Side-chain swaps in a minibinder for a DinB superfamily protein

The target is a DinB superfamily protein, shown here as what may be a single domain: MITPVLITLFERDLNKLTEEISQYPDDSSLWVVKDGIKNSGGNLCLHLTGNLQHFIGAVLGESGYIRNREAEFNLKNIGKHKLLNEIENTKVAVKDALEQTSKKELEKNYPLPINGETVTTEFYLLSLLAHLSYHTGQINYHRRLLGFPQEQEQEQAKAK

The starting binder is: MAHRLAGIEFEDSLEFLDFMEYAAERGGPAMEGLEVYVTNPDATPEEVEQAKRDMQEEFAEFQEWKRSR

Computed backbone of the complex, before any changes:
Amino acid sequence: MITPVLITLFERDLNKLTEEISQYPDDSSLWVVKDGIKNSGGNLCLHLTGNLQHFIGAVLGESGYIRNREAEFNLKNIGKHKLLNEIENTKVAVKDALEQTSKKELEKNYPLPINGETVTTEFYLLSLLAHLSYHTGQINYHRRLLGFPQEQEQEQAKAK
Amino acid sequence: MAHRLAGIEFEDSLEFLDFMEYAAERGGPAMEGLEVYVTNPDATPEEVEQAKRDMQEEFAEFQEWKRSR
């Protein structure tokens, strides 16, 4: 039953990514880069969605998605709603690809060599899941760090 | 079923996931090494070799940590 478990885990973790992106206070905060961090939350989100749409959606699911890895790290100032939509596109692409992937196919080698190595499809999917979870954790920390500089007016919200 | 990445032969998928959790909790170099393997098709041979070394070194630390628990 590994394929249904993988679908569930990717959906869970992509839903977490949606939650993290949704909680940024504004569009501009998604793109802040400060000393000591390499990537903004917005760029990490673009990276994760491009990564999964390519390696799962295109390679396993034949979705036709064309990745632009450079743009994942170079685009700036994309609206939050557009990132949320990209996460939804990623959820669909991952689910569609994995629903078409049998247990037997998971045990075979992934269709592409990965930096000169062959890996099973199942093992590569676990690597992608670990990667998604890792960067989602980095996005959480990026958001929380930025959310603490603001002096939010909690009394203004209650005064209504 | 082969559980191999970066020249590391994992006992099973659970060992791989435990290793990834170990590295992520410590902010260790193996997570940067994983990035090379899961996302960077344009990595240079030097970057790939550095990723292998970093992951193999941290995996050895992970196995020692696991043994000492």

All structures and binding outcomes here are computed predictions, with no measured affinities behind them.

The first variant, Phe10Tyr/Ser13Asn, ranks higher than the starting design. Tyr10, on the binder's second strand, keeps the aromatic contact with target Phe123. In the first helix, Ser13 only grazed target Glu122 and Leu126, whereas the longer Asn13 hydrogen-bonds to the glutamate and rests against the leucine. That added reach is a plausible source of the gain, though neither swap is tested alone. The variant becomes the incumbent.

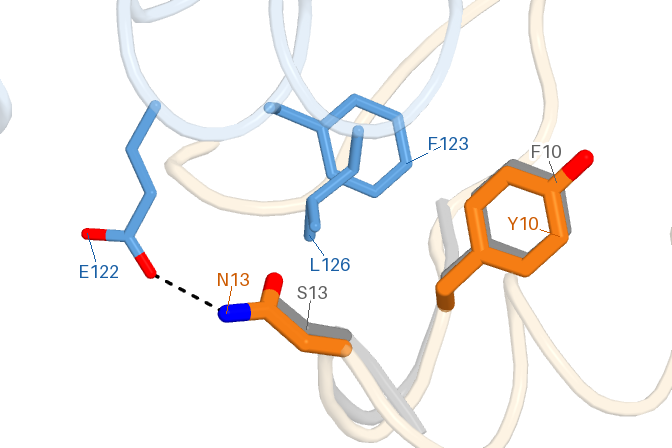
Ser13Asn and Phe10Tyr beside target Glu122, Phe123 and Leu126, with old side chains in gray, new ones in orange and target residues in blue. Here and below, any dashes link polar atoms that lie close in one sampled model; the text goes by what most predictions agree on, which may be fewer bonds.

Ala2Pro/Ala24Met is predicted to be neutral. Loop position 2 stays peripheral, while Met24 in the first helix extends alanine's contact with target Tyr134 to Ser133. Elsewhere, binder Asn40 gains a backbone hydrogen bond to target Asn115, but binder Leu34 and Tyr37 lose packing. These changes may cancel, and the incumbent stays.

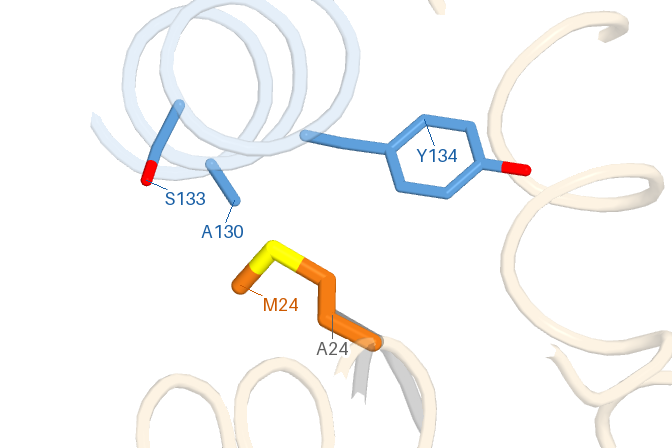
Ala24Met with target Ala130, Ser133 and Tyr134.

For Tyr37Ile/Val38Gln/Asn40Tyr, the predicted effect is negative. In the second helix, Tyr37 lay across target Ile114, Asn115 and Glu117, of which the smaller isoleucine retains only Asn115. Gln38 hydrogen-bonds to target Asn51 and touches Tyr124, but gives up valine's packing against Ser127, Leu128 and His131. Loop position 40 trades target Arg69 for Asn115. Thinner nonpolar contact along this helix probably contributes to the drop.

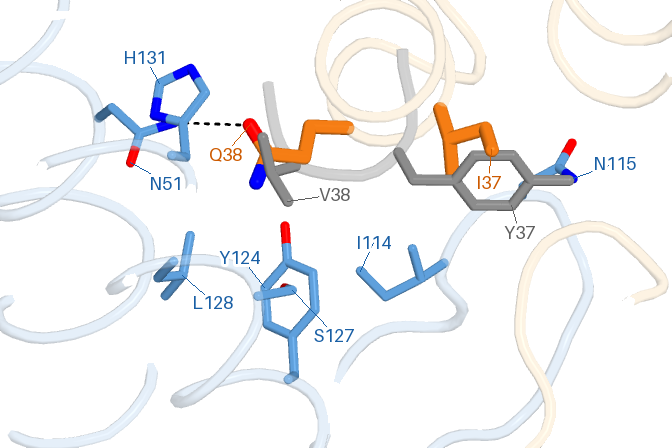
Val38Gln and Tyr37Ile among target Asn51, Ile114, Asn115, Tyr124, Ser127, Leu128 and His131.

Ala2Tyr/Tyr10Trp/Glu32Gln ranks lower than the incumbent. The larger rings find no new partners: Tyr2 only brushes target Thr120, and Trp10 meets Phe123 as tyrosine did. Removing the charge at position 32, in the second helix, breaks a salt bridge with target Lys38. That is the clearest loss, although the rings may share the cost.

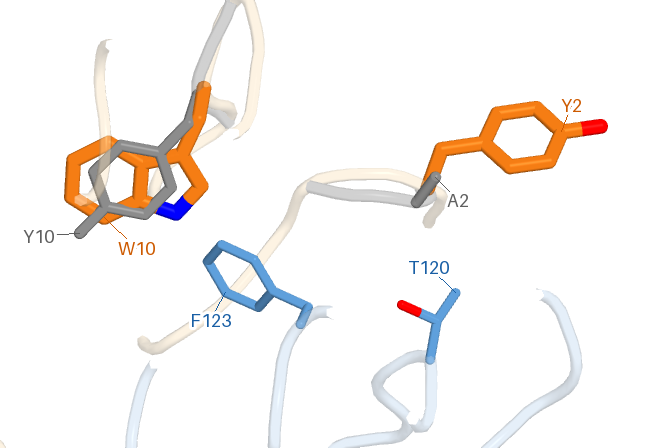
Tyr10Trp and Ala2Tyr near target Thr120 and Phe123.

Ala6Phe/Tyr10Leu is predicted to be deleterious. Leu10 still reaches target Phe123, but the binder's loop loses the backbone hydrogen bonds that residues 6 and 7 made to target Glu117. Phe6 offers only a glancing contact in return. A bulky ring may shift this loop out of position, and leucine may be a poorer partner for Phe123 than an aromatic.

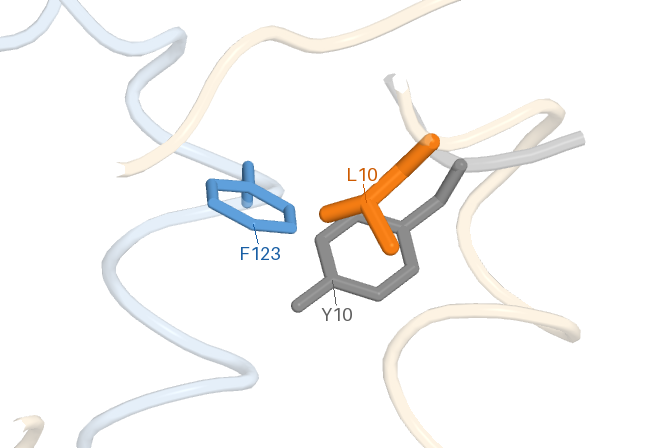
Tyr10Leu next to target Phe123.

A lower rank also follows Val38Met/Ala43His. Met38 touches target Tyr124 and Ser127, but loses valine's contacts with Leu128 and His131 and its backbone hydrogen bonds to Asn51 and Tyr124. Loop residue 43 goes from skimming target Asn115 to having no stable partner. As with glutamine, a longer side chain seems to seat position 38 less well than compact valine.

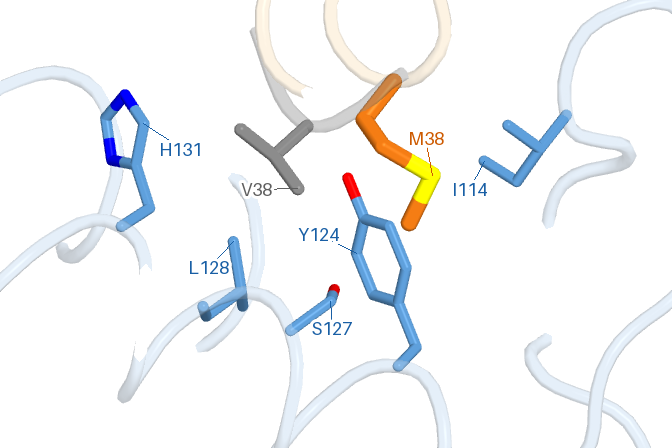
Val38Met with target Ile114, Tyr124, Ser127, Leu128 and His131.

The predicted effect of Phe16Tyr/Ala24Pro is negative. Tyr16, in the first helix, keeps the contacts with target Phe123, Leu126 and Ser127 and adds a hydrogen bond to the serine, while Pro24 still meets Tyr134. Binder Tyr37 loses a backbone hydrogen bond to target Tyr124, but the contacts otherwise explain little. Proline may strain the helix, or burying the new hydroxyl may cost more than its bond returns.

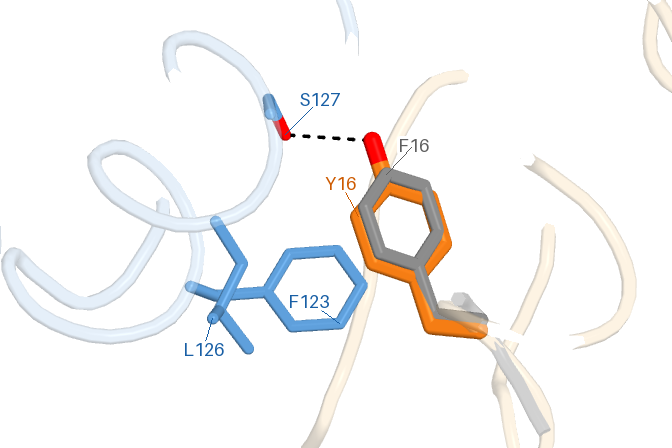
Phe16Tyr against target Phe123, Leu126 and Ser127.

Ala24Tyr/Met31Ile ranks below the incumbent. Both positions stay against target Tyr134, and Tyr24 adds a hydrogen bond to the backbone of Ala130. However, binder Phe16 loses its packing with target Leu126, Met20 with Ala130, and Glu35 with His131. The pattern suggests that the new side chains nudge the binder away from the target helix.

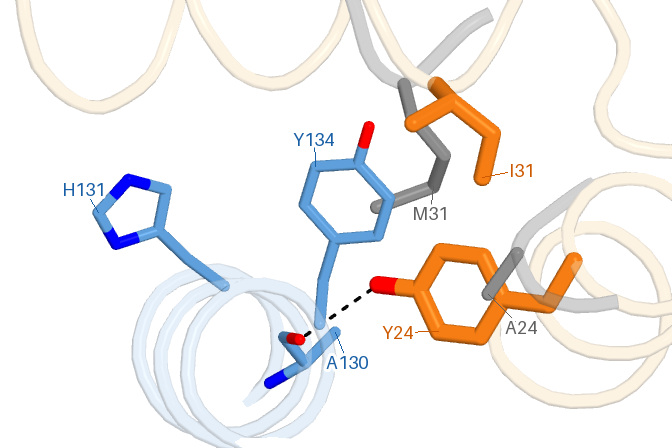
Ala24Tyr and Met31Ile around target Ala130, His131 and Tyr134.

His3Gln/Thr39Gln is predicted to be strongly beneficial. On the first strand, His3 simply leaned on target Phe123. Gln3 keeps that contact, adds Val119 and hydrogen-bonds to the backbone of Thr118 and Thr120. In the second helix, position 39 leaves target His47, Arg67 and Arg69 to hydrogen-bond with Asn51 and His131 and lie against Phe55 and His131. Glutamine's flexible stem and its amide, both donor and acceptor, appear to suit each site. Both swaps carry forward in the new incumbent.

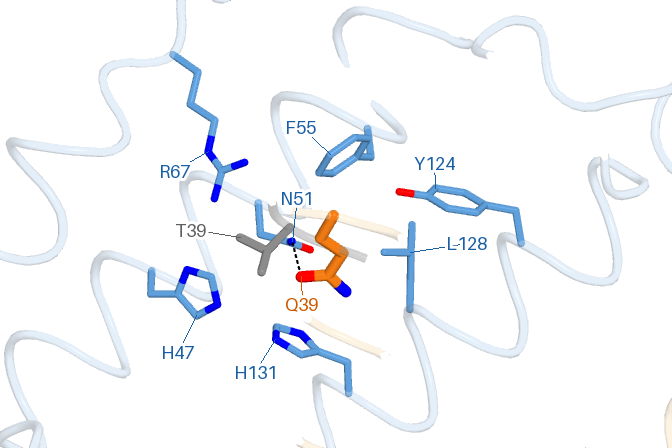
Thr39Gln among target His47, Asn51, Phe55, Arg67, Tyr124, Leu128 and His131.

Ala24Met/Met31Pro/Gly33Ala ranks higher and becomes the incumbent in turn. Ala24 was by now only grazing target Tyr134, and methionine restores a full contact. Pro31 stays against the same ring but gives up Ala130, position 33 has no lasting target contact either way, and binder Gln39 loses its hydrogen bond to target His131. Since Met24 appeared earlier in a neutral variant, the gain may depend on its context or on proline and alanine stiffening the second helix.

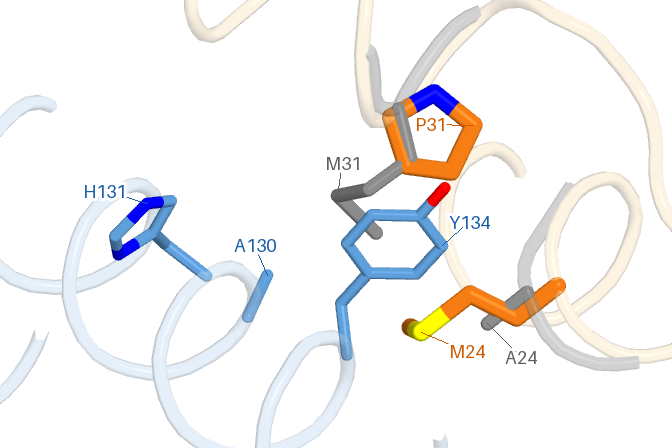
Met31Pro and Ala24Met by target Ala130, His131 and Tyr134.

With Gln3Arg/Val38Phe, the predicted effect is strongly negative. Arg3 retains target Phe123 but loses Val119 and the hydrogen bonds to the Thr118 and Thr120 backbone. Phe38 adds target Phe123 and Ser127 to valine's current partners, Ile114 and Tyr124. That wider contact does not rescue the variant, either because the ring crowds the site or because losing Gln3 outweighs it.

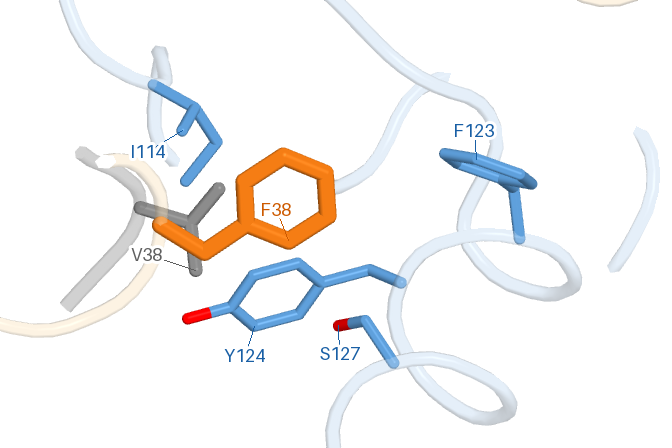
Val38Phe with target Ile114, Phe123, Tyr124 and Ser127.

Leu5Ala/Glu35Leu ranks far lower. On the first strand, Leu5 spanned target Glu117, Val119 and Phe123, and alanine reaches only the last. In the second helix, Glu35 hydrogen-bonded to target His47, His131 and His135. Leucine touches His131 and Tyr134 but cannot replace those bonds, which probably leaves the histidine cluster short of a polar partner. Either loss could be costly.

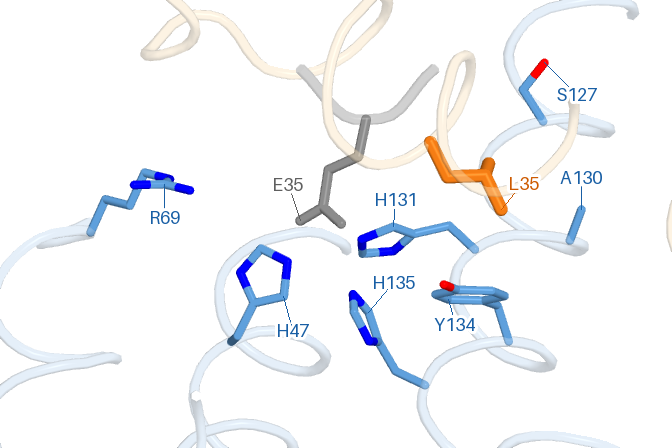
Glu35Leu among target His47, Arg69, Ser127, Ala130, His131, Tyr134 and His135.

Gln3His/Glu32Val is predicted to be strongly deleterious. The restored histidine loses glutamine's hold on target Thr118, Val119 and Thr120 and only skims Phe123. Val32 makes closer contact with target Tyr134 than glutamate did. The visible losses are at position 3, pointing again to the glutamine, though the charge removed at 32 may also matter.

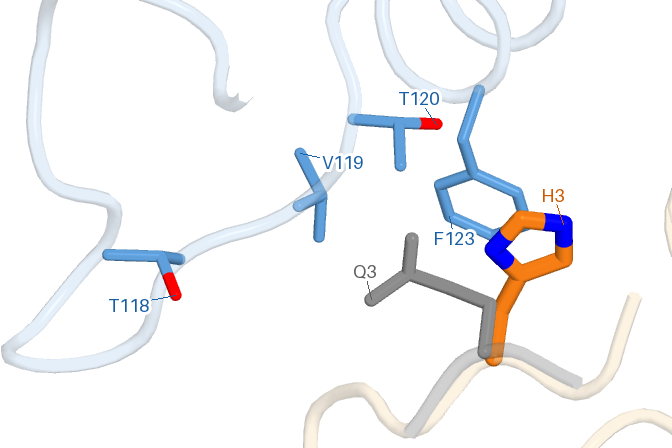
Gln3His near target Thr118, Val119, Thr120 and Phe123.

Gln3Met/Leu5Met falls far below the incumbent in rank. Met3 is similar to glutamine in length but lacks the amide, and it keeps only target Phe123. Met5 holds target Val119 and Phe123 while losing Glu117. Nonpolar bulk seems a poor substitute for hydrogen bonding to this stretch of target backbone.

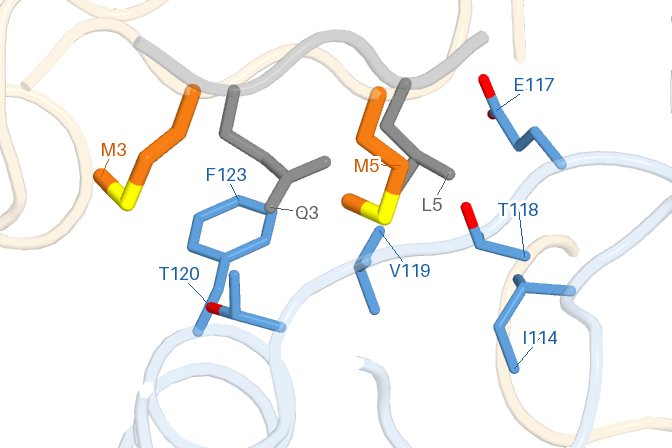
Leu5Met and Gln3Met with target Ile114, Glu117, Thr118, Val119, Thr120 and Phe123.

The predicted effect of Ala6Arg/Met24Phe is strongly negative. In the incumbent, the backbone of Ala6 hydrogen-bonds to target Glu117 and Met24 lies against Tyr134. The variant cannot be placed reliably on the target, so its contacts offer no explanation. It does echo the earlier lower-ranked variants with bulk at 6 or a ring at 24.

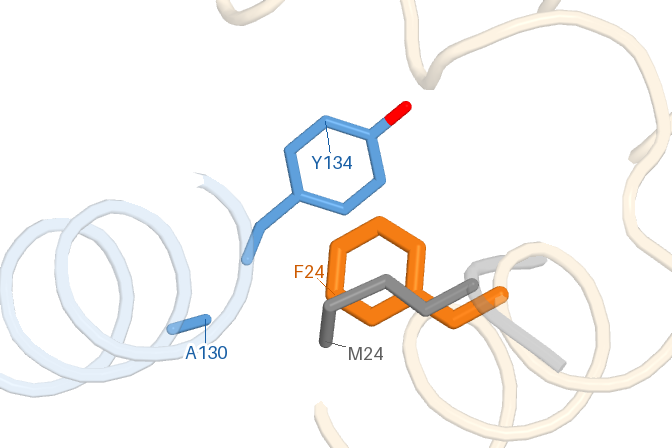
Met24Phe beside target Ala130 and Tyr134.

Arg4Tyr/Phe16Leu leaves the rank essentially unchanged. Position 4, on the first strand, remains at the fringe near target Thr118 and Val119. Leu16 preserves the contacts with target Phe123, Leu126 and Ser127, suggesting that this site needs hydrophobic bulk more than a ring. Binder Gln3 loses its bond to target Thr118, so that bond alone may be dispensable. The incumbent is retained.

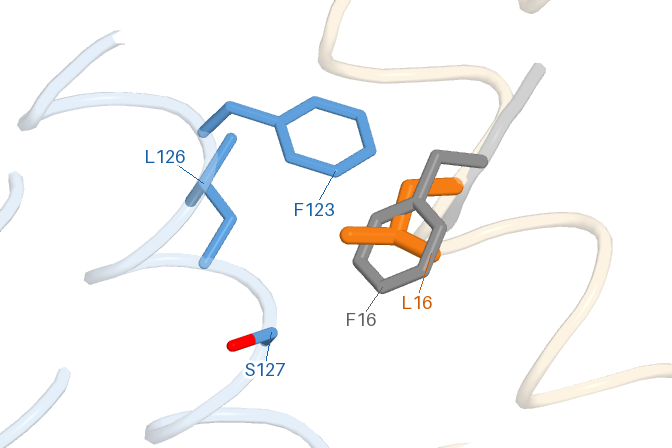
Phe16Leu against target Phe123, Leu126 and Ser127.

Leu5Phe/Pro31Asp ranks much lower. Leu5 had fitted against target Glu117, Val119 and Phe123, and Pro31 against Tyr134, but the modelled placement of this variant is too uncertain to assign new contacts. Crowding at position 5 and a charge at the nonpolar contact of 31 are both possible causes.

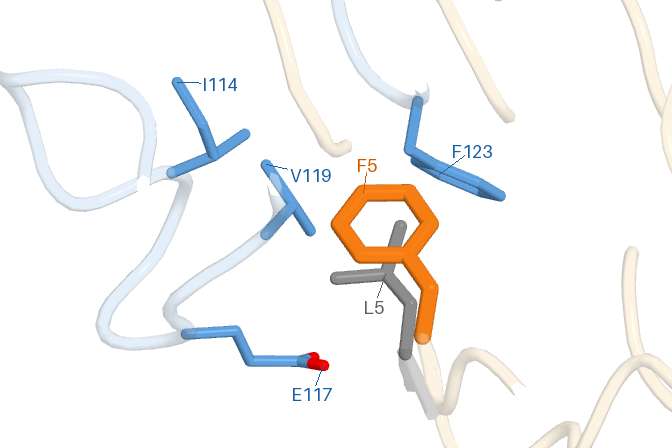
Leu5Phe with target Ile114, Glu117, Val119 and Phe123.

The best design overall carries His3Gln/Phe10Tyr/Ser13Asn/Ala24Met/Met31Pro/Gly33Ala/Thr39Gln. It ranks far higher than the start, with a confidently predicted interface, and its sequence is: MAQRLAGIEYEDNLEFLDFMEYAMERGGPAPEALEVYVQNPDATPEEVEQAKRDMQEEFAEFQEWKRSR

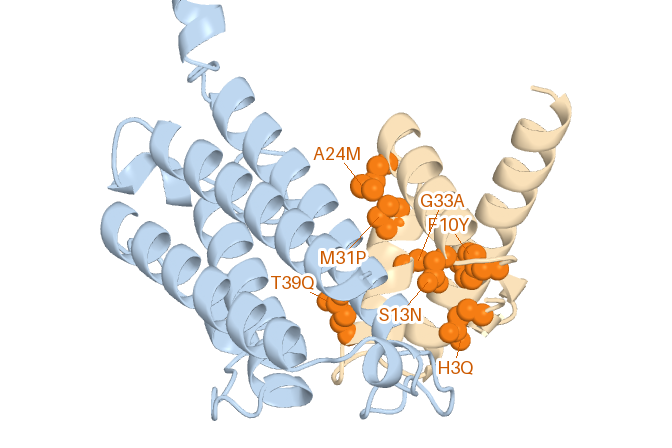
The final complex, with the target in pale blue, the binder in pale orange and side chains that differ from the start as orange spheres.

The predictions favor a binder that covers the target's helical face from Phe123 to Tyr134 with nonpolar side chains and supplies polar partners around it, although the swaps came in groups and individual preferences are inferred. On the binder, that means leucine at 5, tyrosine at 10, phenylalanine or leucine at 16, and the untested Leu17 and Met20, with Met24 and Pro31 against target Tyr134. Binder Tyr37 and a compact Val38 cover target Ile114 and its surroundings. The favored polar residues are Gln3 for the target backbone at Thr118 and Thr120, Asn13 for target Glu122, Glu35 for the histidine cluster, and Gln39 for target Asn51 and Phe55. A small residue at 6 appears to help the binder's backbone reach target Glu117.

The predictions argue against replacing Gln3, Leu5 or Glu35, enlarging 6 or 38, placing an aromatic ring or proline at 24, or putting a charge at 31, and more tentatively against neutralizing Glu32. A new contact or hydrogen bond is not enough by itself, since several variants gain one while losing others and rank lower.